The target is an ester cyclase from a Bacteroidota bacterium. Its binding site is a largely hydrophobic stretch of β-sheet, bordered by polar side chains, loops and helices.

Target sequence: MNKNEELVRNVFKVWETGNTEEIEQYTDSNFMEHTPDPAFKSDKKGIEYVKDLISTYREAFSNLKVDIKQVITNENKAVVYSTFKGKHTGMLNDIPPTNKEVSFDNIDIMEINNGKISGHWGIADNLNLMMQIGVLTEAELHPH

Starting design, a 64-residue minibinder: MTIEEIFEALEKLAEDSDLSPDAKEIIRLLLEVLKENKGRVNPKTLAKIAENAERYAEYRKKKR

All structures and effects on binding here are computed predictions, not measurements. Residues belong to the binder unless marked as the target's. Initially, the binder's helix 2 lies across target Ile72, Val79, Ile109 and Trp121, while helix 3 runs from target Gln70 past Tyr81 and Ile107 to Leu127.

The first trial makes T45I/K48G/N52T in helix 3. Thr45 hydrogen-bonds to target Gln70, Lys48 rests on target Tyr81, and Asn52 hydrogen-bonds to target Asp105. With these mutations, the binder is predicted to bind more avidly, and they are kept. Both hydrogen bonds disappear, but Ile45 meets target Lys69, Gln70 and Tyr81, and Thr52 sits against target Asp105 and Ile107. Less polar side chains may suit this sheet, though no single mutation can be credited.

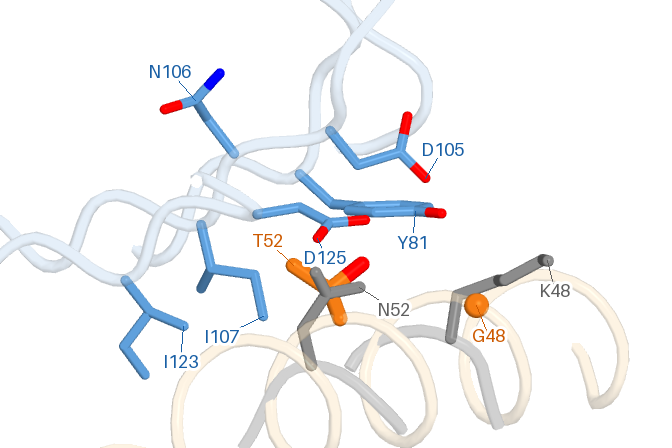
N52T and K48G near target Tyr81, Asp105 and Ile107, with old side chains gray, new ones orange and target residues blue. Here and below, any dashes link polar atoms that lie close in one sampled model; only those that persist from model to model count as bonds in the text.

Next comes L29M/I45V/K62S. Leu29 touches target Lys77, Ile109 and Trp121, Ile45 lies by target Tyr81, and Lys62 hydrogen-bonds to the backbone of target Glu140. When these enter the best design so far, predicted binding is essentially unchanged, so they are dropped. Met29 and Val45 keep their predecessors' partners, while Ser62 loses the hydrogen bond, which appears dispensable.

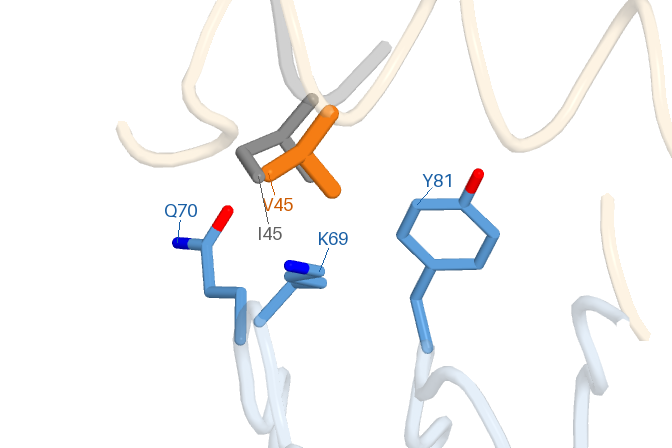
I45V beside target Lys69, Gln70 and Tyr81.

In L30Y/R55L/Y56F, Leu30 starts against target Val79 and Ile107, Arg55 in a salt bridge with target Asp125, and Tyr56 on target Ile123. The prediction for binding: probable severe impairment. The binder shifts, bringing Leu55 and Phe56 to target Thr35. Tyr30 may be too bulky for the sheet, although the lost salt bridge could also matter.

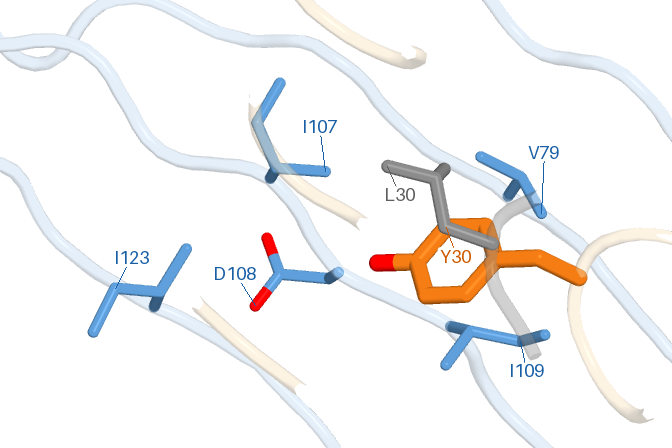
L30Y among target Val79, Ile107 and Ile109.

Consider I49L/T52V, where Ile49 contacts target Tyr81 and Ile107, and Thr52 target Asp105 and Ile107. Relative to the best design so far, computed affinity is lowered. The new residues keep the same partners, so the contacts do not explain the loss.

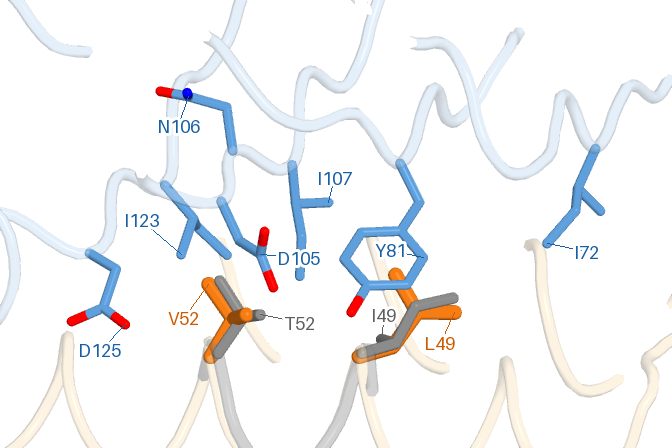
I49L and T52V near target Tyr81, Asp105 and Ile107.

L30I/Y56L replaces the leucine on target Val79 and Ile107 and the tyrosine on target Ile123. With this pair, the binder is expected to bind far less avidly. Ile30 trades target Val79 for Ile109, Leu56 adds target Asp125, and helix 3 loses packing elsewhere. Shape seems to matter here as well as hydrophobicity.

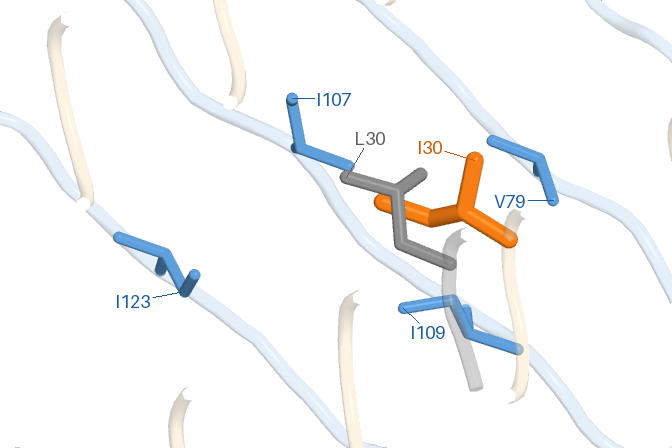
L30I among target Val79, Ile107, Ile109 and Ile123.

R55N/K62L changes the residues bonded to target Asp125 and Glu140. When it is introduced, predicted binding improves, and both mutations are carried forward. Asn55 hydrogen-bonds to target Asp125 and touches Leu127 nearby, while Leu62 grazes target Leu127, Leu136, Glu140 and Leu141. This leucine-rich edge may welcome uncharged partners.

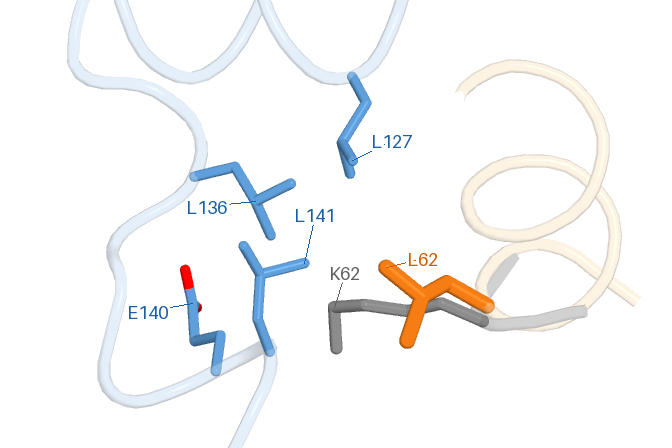
K62L near target Leu127, Leu136, Glu140 and Leu141.

Before I26H/L29V/R40Y, Ile26 contacts target Thr35, Trp121 and Ile123, Leu29 shares that tryptophan, and Arg40 only brushes target Gln70. The computed effect on binding: probably a wash, and the set is not kept. His26 and Val29 retain the old partners, Tyr40 finds no stable one, and Glu32 forms a salt bridge with target Lys77. These positions appear fairly tolerant.

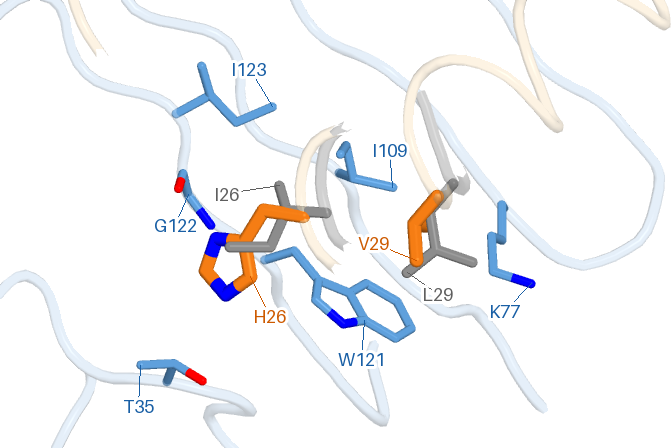
I26H and L29V near target Thr35, Lys77 and Trp121.

Consider I49W/A53H. Ile49 rests on target Tyr81 and Ile107, while Ala53 scarcely reaches target Ile107 and Ile123. Against the best design so far, modelled affinity falls sharply. Trp49 adds target Val79 and Val80, and His53 presses on target Ile107 and Ile123, which Leu30 and Ile26 respectively lose. The larger rings probably crowd out helix 2.

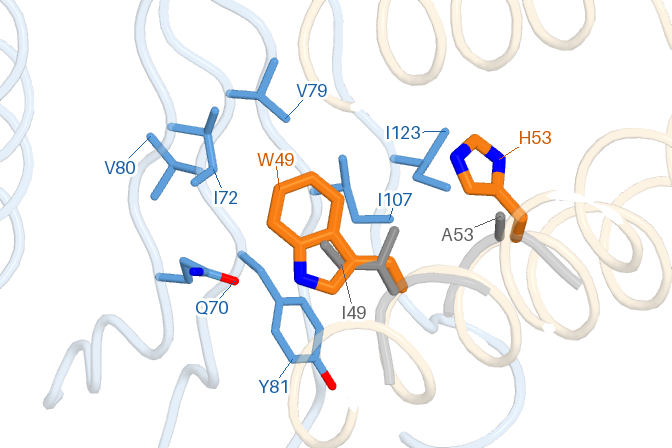
I49W and A53H near target Val79, Tyr81, Ile107 and Ile123.

L30K/E36S alters Leu30, now on target Val79, Ile107 and Ile123, and Glu36, hydrogen-bonded to target Asn74. With these mutations, the binder is predicted to bind far less avidly. No reliable bound arrangement emerges, plausibly because burying a lysine's charge among hydrophobic residues is costly.

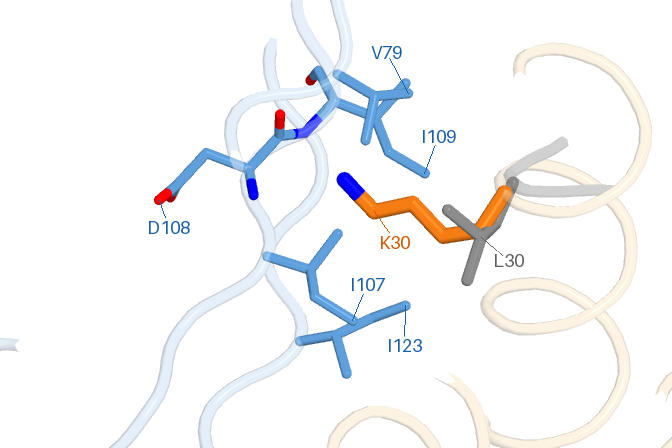
L30K, overlaid on the earlier pose, near target Val79, Ile107 and Ile123.

In I26H/N55F/L62V, the outgoing Ile26 lies on target Trp121, Asn55 bonds to target Asp125, and Leu62 skims the target's leucines. When these mutations are made, predicted binding is greatly weakened, and the binder cannot be placed with confidence. His26 was tolerated earlier, so suspicion falls more on Val62 or on Phe55, whose ring cannot hydrogen-bond to the aspartate.

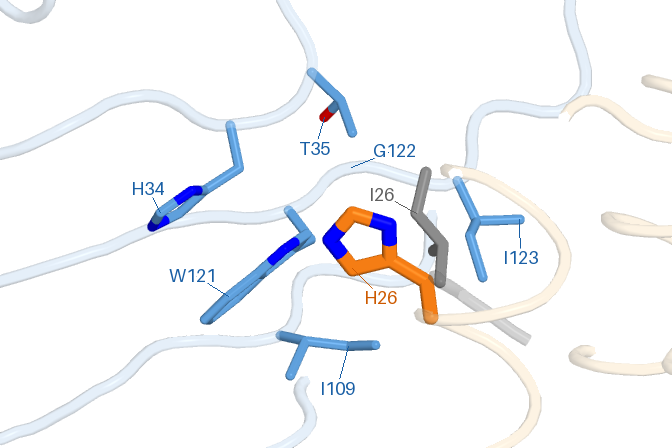
I26H, overlaid on the earlier pose, near target Thr35, Trp121 and Ile123.

I45K/N55R replaces the isoleucine on target Lys69, Gln70 and Tyr81 and the asparagine bonded to target Asp125. The forecast for binding: probably no change, so neither is adopted. Lys45 keeps the packing and hydrogen-bonds to the backbone of target Lys69, while Arg55 restores the salt bridge. Either polar partner seems acceptable to the aspartate.

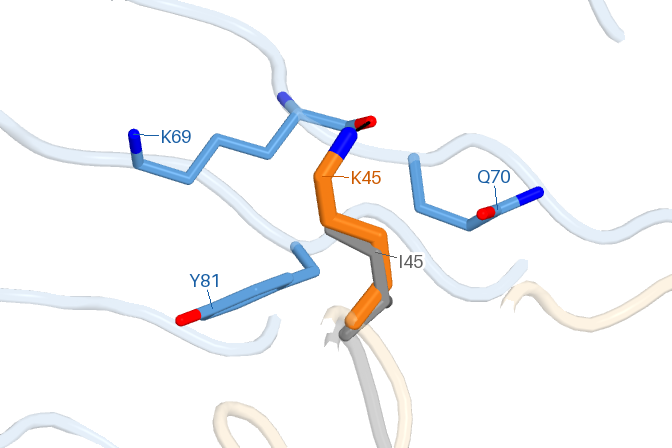
I45K beside target Lys69, Gln70 and Tyr81.

Take L29W/G48F/I49Y, with Leu29 on target Trp121, Gly48 just reaching target Tyr81, and Ile49 against that same tyrosine. Relative to the best design so far, predicted affinity is much lower. All three rings touch the target, and Tyr49 hydrogen-bonds to its Gln70, but the binder shifts and Leu30 leaves target Val79. The added bulk probably prevents close seating.

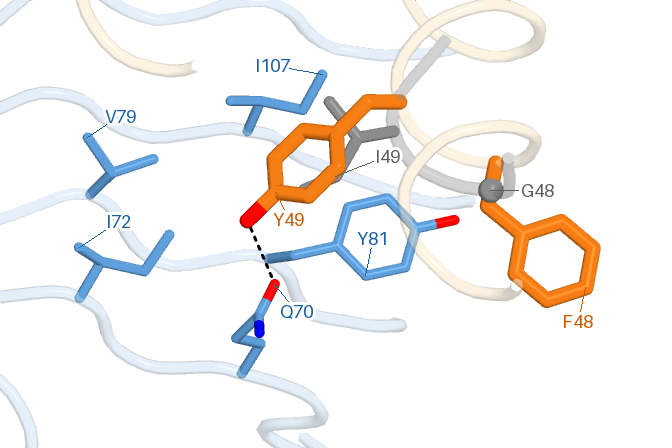
G48F and I49Y near target Gln70, Val79, Tyr81 and Ile107.

N37Q/I45V lengthens Asn37, which touches target Ile72, and shortens Ile45, on target Lys69, Gln70 and Tyr81. With this pair, the binder is expected to bind more avidly, and it becomes the best design so far. Gln37 now also reaches target Thr73 and hydrogen-bonds to its backbone, Val45 keeps its partners, and Asn42 gains a backbone hydrogen bond to target Gln70. Since I45V was earlier part of a neutral set, glutamine's reach is a plausible but unproven cause.

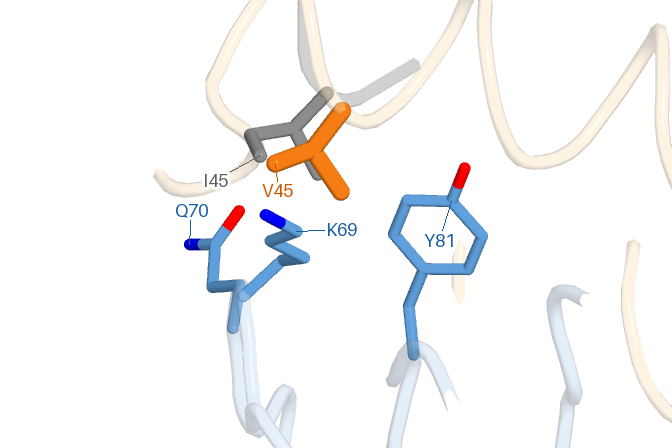
I45V against target Lys69, Gln70 and Tyr81.

R40Q/Y59R changes Arg40, whose backbone bonds to target Gln70, and Tyr59, which lies on target Asn126, Leu127 and Met130. When it is introduced, modelled binding is weakened. Gln40 keeps the backbone bond, while Arg59 forms a salt bridge with target Asp125 and Asn55 loses its contacts. Arginine may compete for the aspartate while covering less of the target's helix.

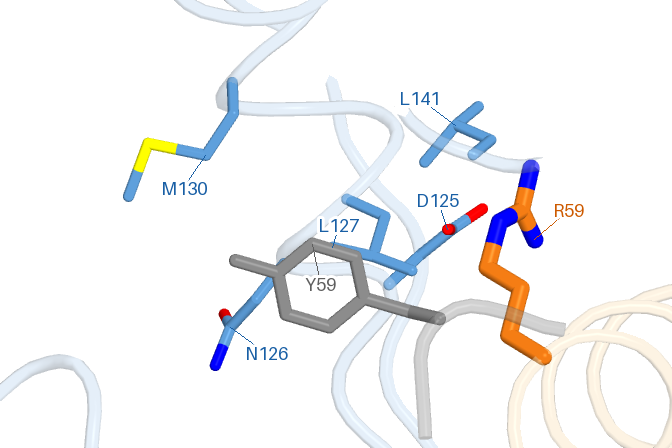
Y59R near target Asp125, Asn126, Leu127 and Met130.

I26A/N42P/V45I involves Ile26, on target Thr35, Trp121 and Ile123, and Asn42 and Val45, both at target Gln70. The predicted effect on binding: a probable wash, and the set is left behind. Ala26 loses target Thr35 and Pro42 loses the backbone bond, while Ile45 packs as valine did. New contacts from Leu30 to target Ile123 and Tyr56 to target Ala124 may compensate.

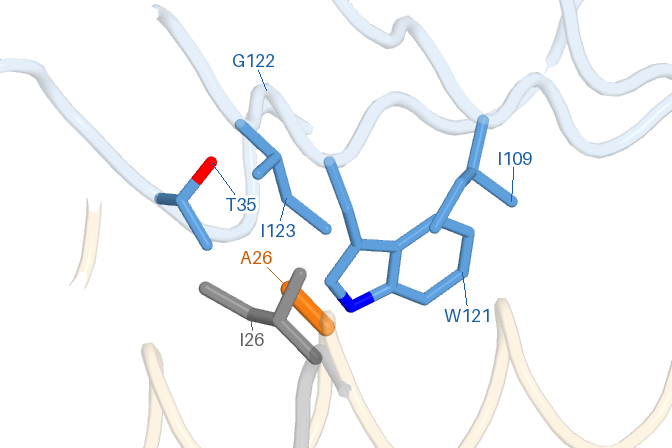
I26A near target Thr35, Trp121 and Ile123.

Consider L34K/V45I/N55Y. Leu34 lightly touches target Ile72, Val45 rests by target Tyr81, and Asn55 bonds to target Asp125. Compared with the best design so far, computed affinity drops steeply, with no dependable pose. Ile45 was acceptable before, so a charge near the hydrophobic sheet or a ring at position 55 is the likelier cause.

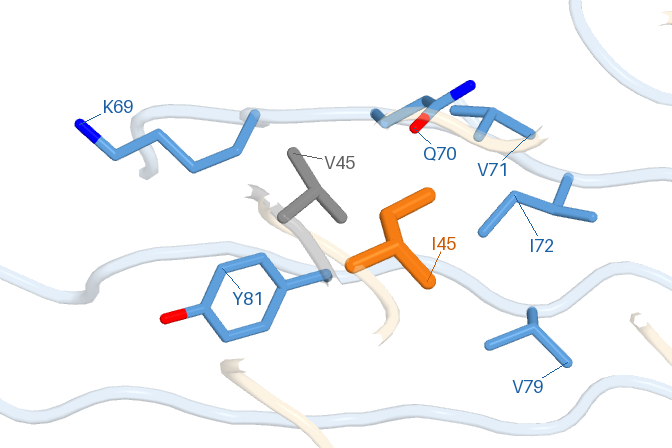
V45I, overlaid on the earlier pose, near target Lys69, Gln70 and Tyr81.

V33A/L34P alters neighbours in helix 2: Val33, on target Lys77 and Val79, and Leu34, at the fringe of target Ile72. With these mutations, the binder is predicted to bind much less avidly. It shifts, Ala33 makes no lasting contact, and Glu36 loses its bond to target Asn74. Proline probably distorts the helix, while alanine may be too short to reach the sheet.

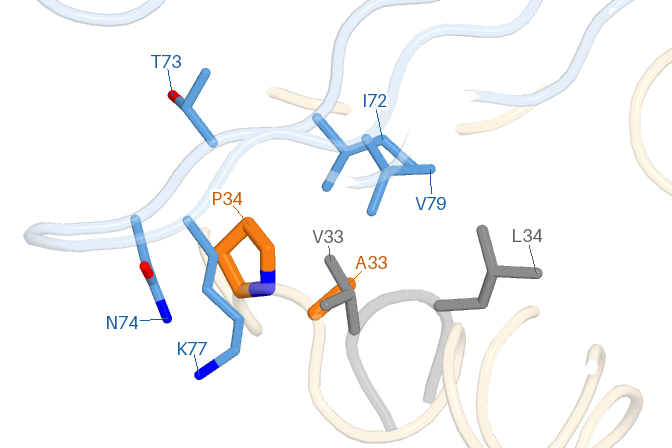
V33A and L34P near target Ile72, Asn74, Lys77 and Val79.

L29M/L30K/E36L replaces Leu29 on target Trp121, Leu30 on target Val79 and Ile107, and Glu36 at target Asn74. When these enter the best design so far, predicted binding is greatly weakened, and no trustworthy complex results. Met29 was tolerated before, so a buried Lys30 is again suspect, although both trials containing it also remove Glu36.

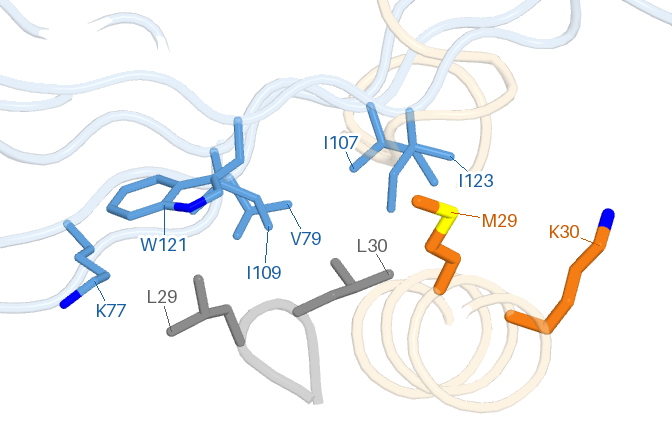
L29M and L30K, overlaid on the earlier pose, near target Val79, Ile107 and Trp121.

The best design overall carries N37Q/T45V/K48G/N52T/R55N/K62L. Its interface is modelled with confidence, and it is predicted to bind far better than the start.

Final sequence: MTIEEIFEALEKLAEDSDLSPDAKEIIRLLLEVLKEQKGRVNPKVLAGIAETAENYAEYRKLKR

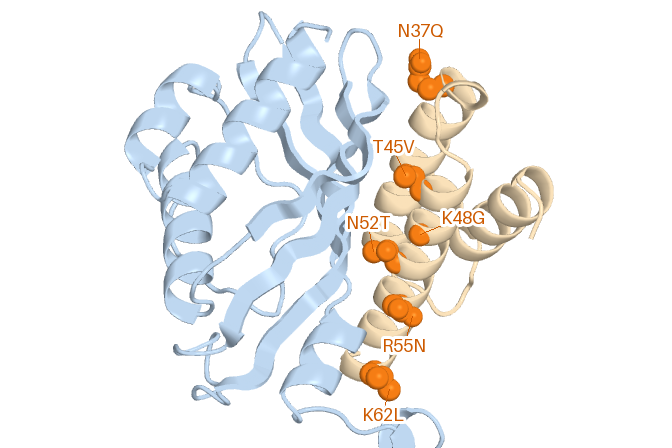
The final complex, with the target pale blue, the binder pale orange and side chains that differ from the start as orange spheres.

The predictions favor a binder that lays medium-sized aliphatic side chains on the target's sheet: Leu30, Val33 and Ile49 over target Val79, Tyr81 and Ile107, flanked by compact Val45 and Thr52. Tyr56 and Tyr59 extend this surface to target Ile123 and Leu127, and Leu62 reaches target Leu136. At the rim they favor polar partners: Glu36 for target Asn74, Gln37 for the backbone of target Thr73, and asparagine or arginine at position 55 for target Asp125. Binder positions 26, 29, 40 and 45 accept more variety.

Mutations were always tried in groups, so individual blame is inferred. The predictions nonetheless argue against lysine at binder positions 30 or 34, large rings at 30, 49, 53 or 55, arginine at 59, and proline within helix 2.